Changes to a minibinder against the RAN1 HMA domain

An arginine near the end of a helix marks this site on the HMA domain of RAN1, a copper-transporting ATPase from Arabidopsis thaliana. All structures and binding effects described here are computed, and none is measured.

Target sequence: DKLVLRVDGILNELDAQVLEGILTRLNGVRQFRLDRISGELEVVFDPEVVSSRSLVDGIEEDGFGKF

Starting binder, 85 residues: SNISRERVMEILERVSEKFLRDPDNLQRIFLEETRDLSEEEKEFMGRRVVGLAAGIMSEKGRPEKARDLEVVRDEGGRIVIARVQ

In silico complex, binder last:
């Protein structure tokens, strides 16, 4: 499954590094692509491991804004 | 959360500098840089610090090392970063 979000709160390279690091650690995330200029985030995930709601909630809980 | 975004970024910058110089001591660095934060703030910061460390390790070609880190509560109730199996 694929989730496409617009992430607020990416102001610099450090923000992006944090978010990409978080995504790298998540179980069920197969691939992701973050456009650091637009804030568009695509996440390919295994719906048997993690839900799109859980992914969105986790990203928001980490402070990267509303989608 | 009570912690400002500016303060979060200041802490992350300091952790990044120290971690790059001393990558085996992330837990000590985390505890030093967050000592003045509340328990809730430490938990929030821990998730970001683990993400930061993971991003750094991934850029250095070592993404597998990042999967071993967790934000946990120790026996004394403190929020710490630990390696798990």
């Amino acid at each position: 499954d694929k989730l496409v979000l617009r992430v607020d709160g990416i102001l610099n390279e450090l923000d992006a590094q944090v978010l990409e690091g978080i995504l790298t650690r998540l179980n069920g995330v197969r691939q992701f692509r973050l456009d650091r200029i637009s804030g568009e985030l695509e996440v390919v995930f295994d719906p048997e491991v993690v839900s799109s709601r859980s992914l969105v909630d986790g990203i928001e809980e980490d402070g990267f804004g509303k989608f | 959360s009570n912690i400002s975004r500016e303060r979060v970024m200041e802490i992350l910058e300091r952790v990044s500098e120290k971690f790059l110089r001393d990558p085996d001591n992330l837990q000590r660095i985390f505890l030093e840089e967050t000592r003045d934060l509340s328990e809730e703030e430490k938990e929030f910061m821990g998730r970001r610090v683990v993400g930061l460390a993971a991003g750094i390790m991934s850029e250095k070609g070592r993404p597998e090392k990042a999967r071993d880190l967790e934000v946990v509560r120790d026996e004394g109730g403190r929020i710490v970063i630990a390696r798990v199996q």

That arginine, target Arg25, lies against binder Val50 and Ala54 and hydrogen bonds to the binder backbone at Ala66 and Leu69. The binder's third helix also meets target Gln17, Val18, Gly21, Glu61, Asp62 and Phe64, while its first helix reaches target Gly9, Leu11, Leu14 and Asp15. Each variant is made from the incumbent, the best design so far, and compared with it. Every change is in the binder.

With p.Ala66Phe, predicted affinity stays about where it was. This loop position bonds to target Arg25 through its backbone, before and after, and the ring finds no steady contact of its own. The starting design remains the incumbent.

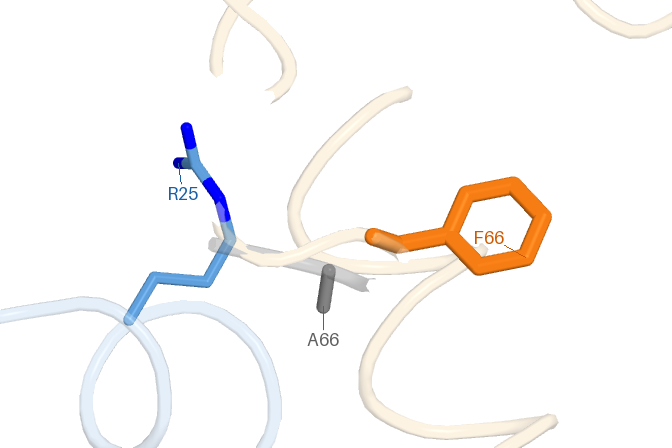
The p.Ala66Phe change beside target Arg25, with the old side chain gray, the new one orange and the target blue. These views use one predicted model apiece and draw its polar contacts as dashes; the text goes by what most predictions agree on, which may be fewer bonds.

Once p.Arg5Trp and p.Ile56Asn are introduced, binding is expected to decrease. Binder Arg5, in the first helix, has a salt bridge to target Asp15 and a hydrogen bond to the Gly9 backbone, whereas binder Ile56 only grazes target Gln17. Tryptophan cannot replace the charge, a possible cause, but the variant cannot be placed reliably on the target.

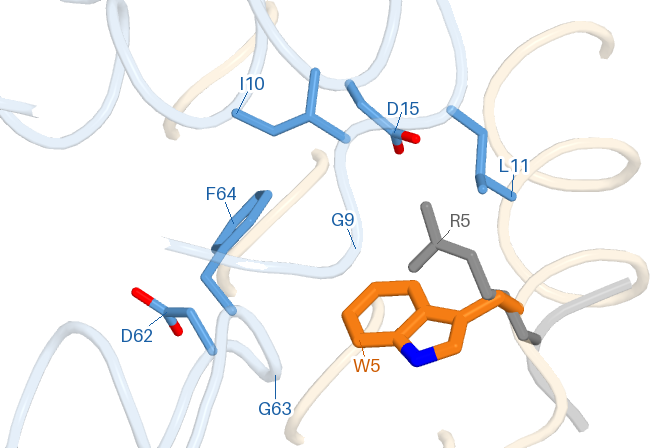
The p.Arg5Trp change near target Gly9, Leu11 and Asp15.

The predicted effect of p.Arg48Leu with p.Glu64Asp is a large increase in binding. In the third helix, binder Arg48 rests on target Val18 and Phe64 and bonds to the Asp62 backbone. Leucine sits against target Val18 and Asp62, and may suit this partly nonpolar patch better than a long, charged chain. Binder loop position 64 has no steady contact either way, though neither change is tested alone. Both enter the incumbent.

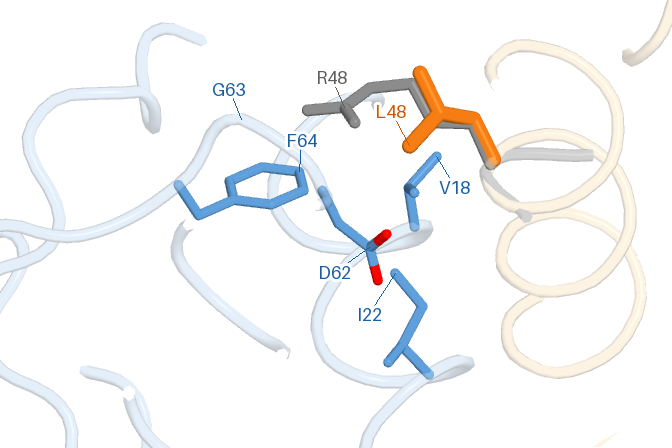
The p.Arg48Leu change among target Val18, Asp62 and Phe64.

Note on p.Arg5Leu with p.Met9Tyr: predicted binding goes down sharply. The first helix gives up its salt bridge to target Asp15, and a rigid ring replaces the flexible methionine lying on target Leu14 and Asp15. No dependable arrangement emerges, and either change could be responsible.

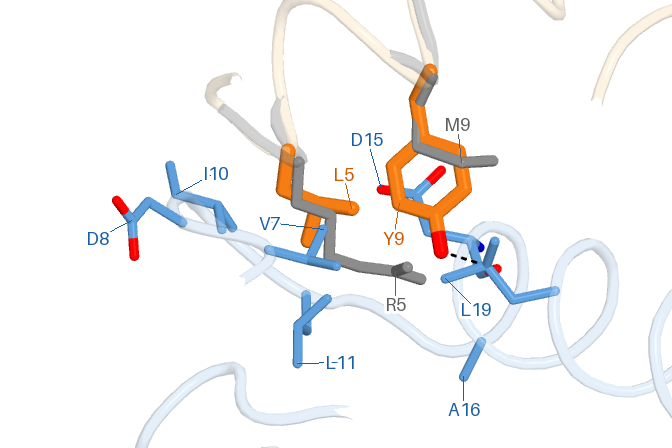
The p.Arg5Leu and p.Met9Tyr changes near target Leu11 and Asp15, with the old binder overlaid on the new pose.

The pair p.Met9His and p.Leu48Ser weakens modelled affinity. Histidine trades target Leu14 for Leu11 and adds a hydrogen bond to Asp15, while the small, polar serine hardly reaches target Val18. Lost nonpolar contact plausibly outweighs the new bond.

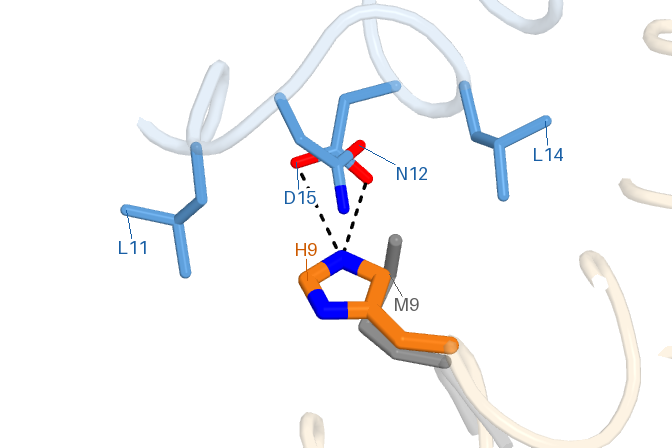
The p.Met9His change beside target Leu11, Leu14 and Asp15.

If p.Met9Glu and p.Asn25Ser are built in, the binder is predicted to be a tighter partner. Glutamate exchanges methionine's packing for a hydrogen bond to target Asn12, despite the like charge of nearby Asp15. Binder Leu12 gains contact with target Val18, and binder Leu52 with target Leu14, suggesting a snugger nonpolar fit. Binder loop position 25 makes no steady contact, but an indirect contribution is possible. Both changes carry forward.

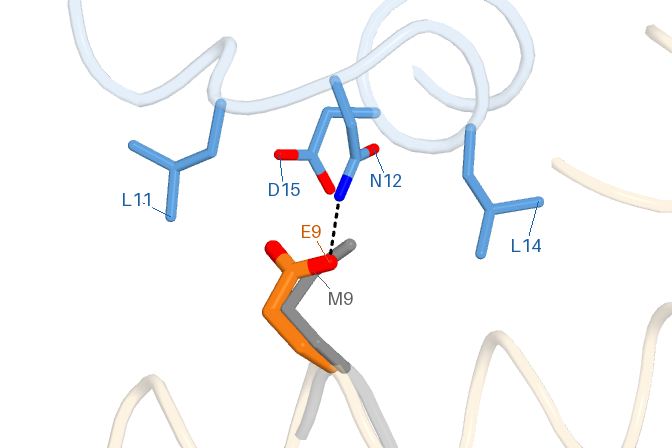
The p.Met9Glu change beside target Asn12, Leu14 and Asp15.

With p.Arg47Gly, predicted affinity falls steeply. Binder Arg47 lies along target Glu61, bonds to its backbone and forms a salt bridge with Asp62. Glycine offers this acidic patch nothing and may also loosen the third helix. The variant finds no convincing position on the target.

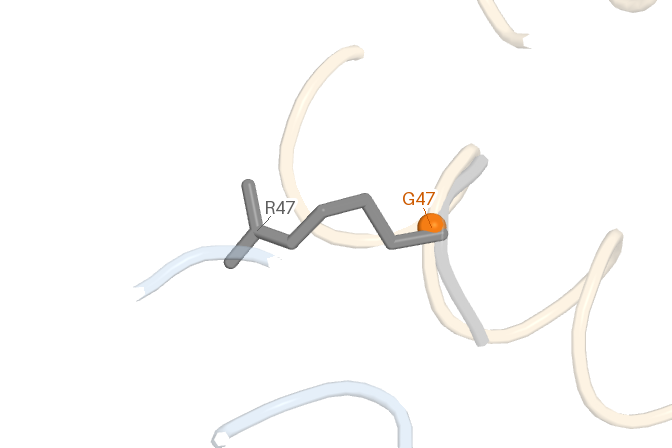
The p.Arg47Gly change, with the old binder overlaid on the new pose and no target residue close enough to draw.

Once p.Gly51Ala and p.Ile56Thr are introduced, binding is expected to drop far below the incumbent's. Binder Gly51 skims target Gln17, Val18, Gly21 and Ile22, so even a methyl group may crowd the helices. Threonine also shortens a side chain resting on target Gln17. The new complex is too uncertain to support either explanation.

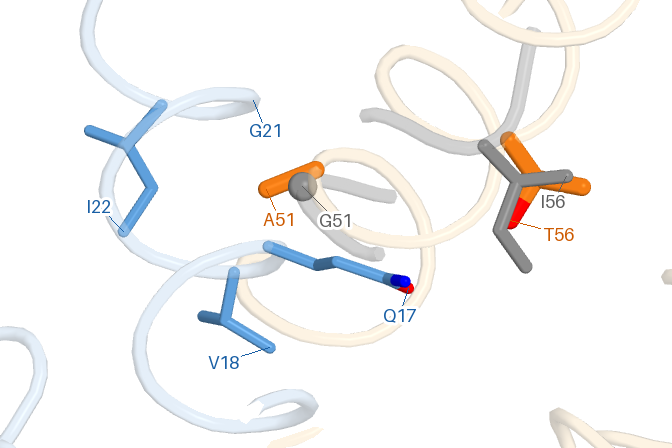
The p.Gly51Ala and p.Ile56Thr changes near target Gln17, Val18, Gly21 and Ile22.

The computed effect of p.Gly55Tyr is a large decrease in binding. Binder Gly55, another turn along the third helix, brushes target Gln17 and Gly21. With tyrosine there is no reliable placement, probably because the helices leave too little room for the ring.

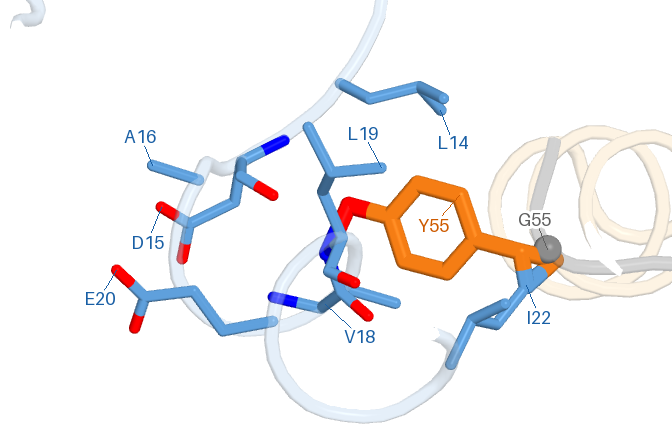
The p.Gly55Tyr change near target Leu14, Val18 and Glu20, with the old binder overlaid on the new pose.

Note on p.Gly55Asp with p.Leu69Trp: expected binding goes down sharply. Aspartate brings bulk and charge to the same close approach, and tryptophan enlarges a strand residue whose backbone bonds to target Arg25. The new contacts are uncertain, although crowding at binder position 55 would agree with the tyrosine result.

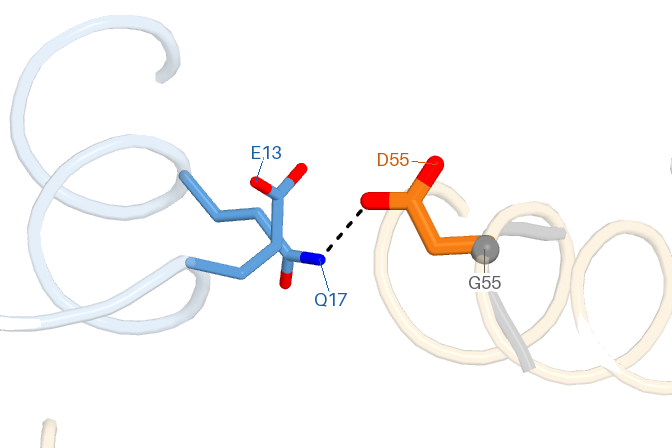
The p.Gly55Asp change near target Glu13 and Gln17, with the old binder overlaid on the new pose.

The pair p.Glu9Gln and p.Val50Glu greatly weakens predicted affinity. Glutamine only grazes target Asn12, losing the hydrogen bond. Binder Glu50 keeps valine's packing on target Arg25 and adds a salt bridge, but that arginine loses its links to binder Glu70 and the Leu69 backbone. The new charge pair may simply displace existing partners.

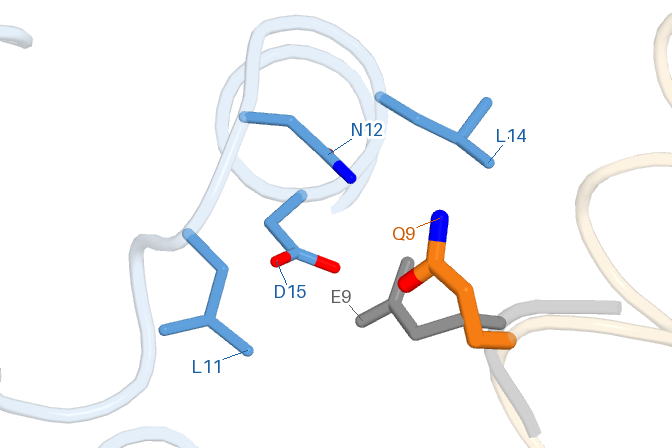
The p.Glu9Gln change beside target Asn12, Leu14 and Asp15.

If p.Leu69Tyr is built in, the target is expected to find the binder a tighter partner. The strand keeps its backbone bond to target Arg25. Nearby, binder Arg67 now lies against that arginine and hydrogen bonds to its backbone and to target Asn27. Tyrosine therefore seems to act indirectly, perhaps by settling the adjoining loop. This variant becomes the incumbent.

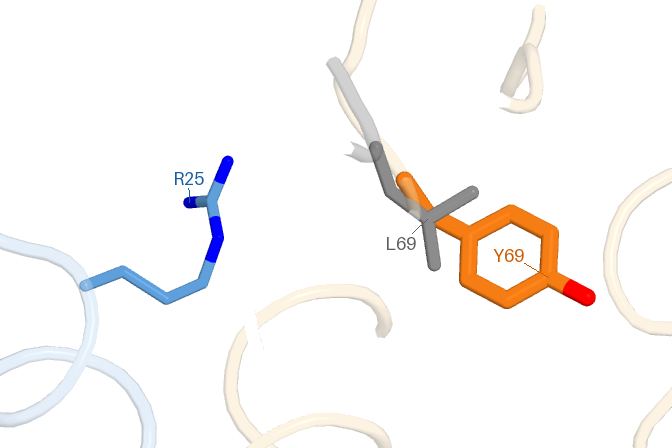
The p.Leu69Tyr change beside target Arg25.

With p.Glu13Arg and p.Leu48Arg, modelled affinity falls steeply. Binder position 13 stays at the fringe, near target Leu14. The restored Arg48 regains its original contacts and adds a salt bridge to target Asp15. However, binder Glu9 loses target Asn12, binder Leu12 loses target Val18, and binder Arg47 loses its bond to target Glu61. Accommodating the arginine may disturb these neighbours.

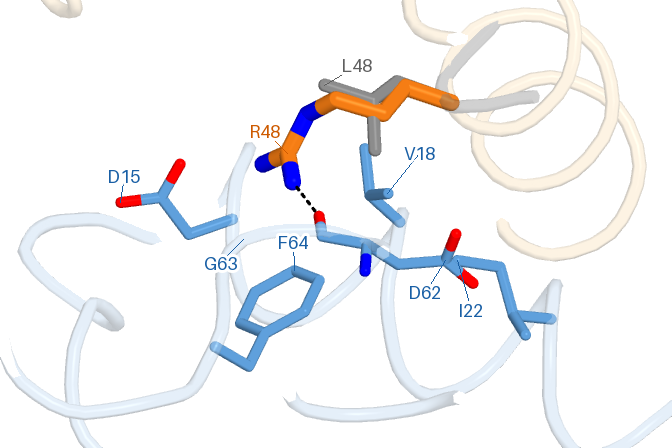
The p.Leu48Arg change among target Asp15, Val18, Asp62 and Phe64.

Once p.Glu9His and p.Leu48Arg are combined, binding is expected to decrease. Histidine hydrogen bonds to target Asp15 instead of Asn12, and the arginine again pairs with Asp15. Binder Arg5 loses both that aspartate and its bond to target Gly9, which suggests competition for one carboxylate.

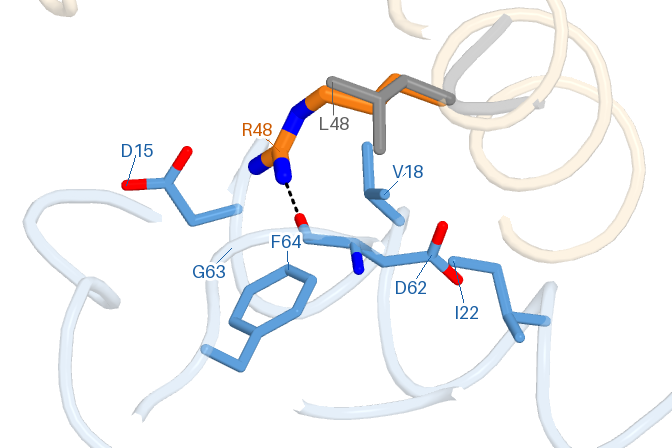
The p.Leu48Arg change near target Asp15, Val18 and Asp62.

The predicted effect of p.Arg5Asn with p.Leu52Arg is a large decrease in binding. The short, neutral asparagine drops the links to target Gly9 and Asp15 and merely brushes Leu11. Binder Arg52 keeps leucine's contact with target Leu14 and Val18, loses Gln17, and brings a charge to a nonpolar surface. Both changes plausibly contribute.

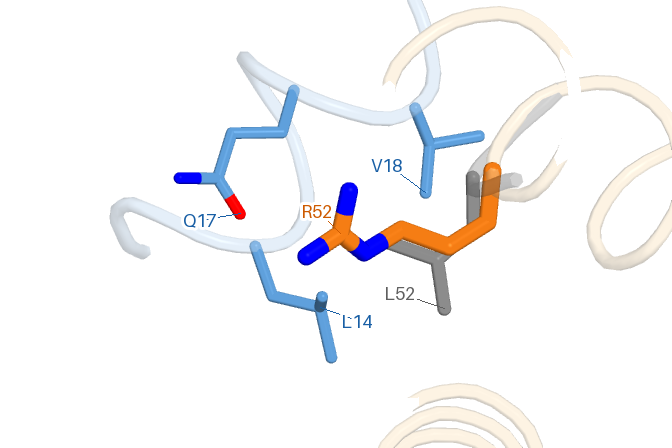
The p.Leu52Arg change against target Leu14, Gln17 and Val18.

Note on p.Gly55His: computed binding goes down. Histidine leans on target Gln17, which glycine only skims, but binder Leu52 loses that glutamine and binder Leu48 loses target Asp62. The added bulk appears to disrupt packing along the helix.

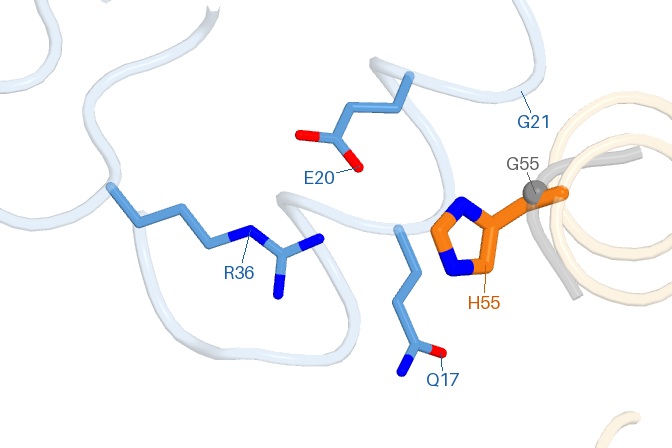
The p.Gly55His change near target Gln17, Glu20, Gly21 and Arg36.

The pair p.Glu9Val and p.Glu13Ser weakens predicted affinity. Valine cannot make the hydrogen bond to target Asn12, and binder Leu52 slips off target Leu14. Serine, like the glutamate it replaces, scarcely meets target Leu14. The lost bond is a reasonable suspect, though it is not isolated.

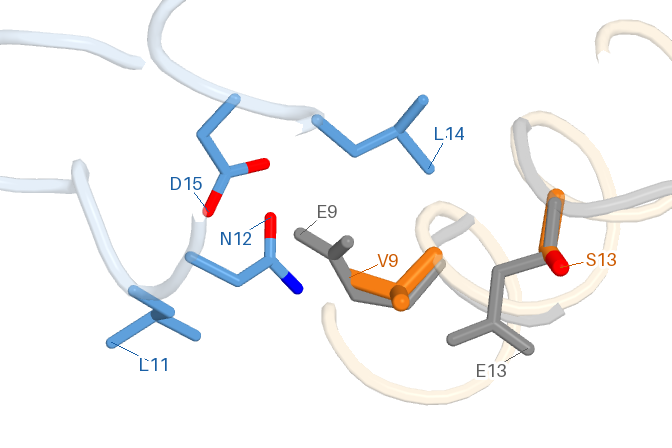
The p.Glu9Val and p.Glu13Ser changes near target Asn12, Leu14 and Asp15.

The best design overall carries p.Met9Glu, p.Asn25Ser, p.Arg48Leu, p.Glu64Asp and p.Leu69Tyr. It is predicted to bind far better than the start, with a confidently modelled interface.

Final binder: SNISRERVEEILERVSEKFLRDPDSLQRIFLEETRDLSEEEKEFMGRLVVGLAAGIMSEKGRPDKARDYEVVRDEGGRIVIARVQ

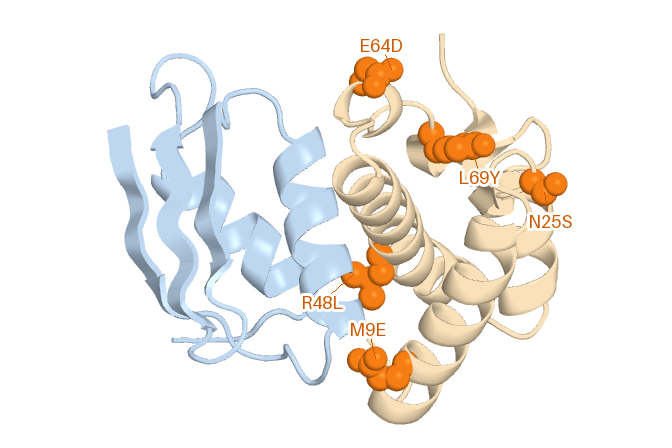
The final complex, with the target pale blue, the binder pale orange and the changed side chains as orange spheres.

The predictions favor a nonpolar centre, with binder Leu12, Leu48 and Leu52 covering the target's Leu14 and Val18 patch. They also favor glycine at binder positions 51 and 55, where the helices pass closely, with firmer evidence for 55.

Around that centre, they favor particular polar partners: binder Arg47 for target Glu61 and Asp62, binder Arg5 for target Gly9 and Asp15, and binder Glu9 for target Asn12. Target Arg25 is best served, among these variants, by packing from binder Val50, Ala54 and Arg67 and backbone bonds from Ala66 and Tyr69. Binder positions 5, 9, 48, 50, 51 and 52 change only in pairs, so their preferences are less certain.

The predictions disfavor bulk between the helices, polar or charged replacements for the central leucines, and removal of binder Arg5 or Arg47. They also disfavor new salt bridges that come at the expense of contacts already in place.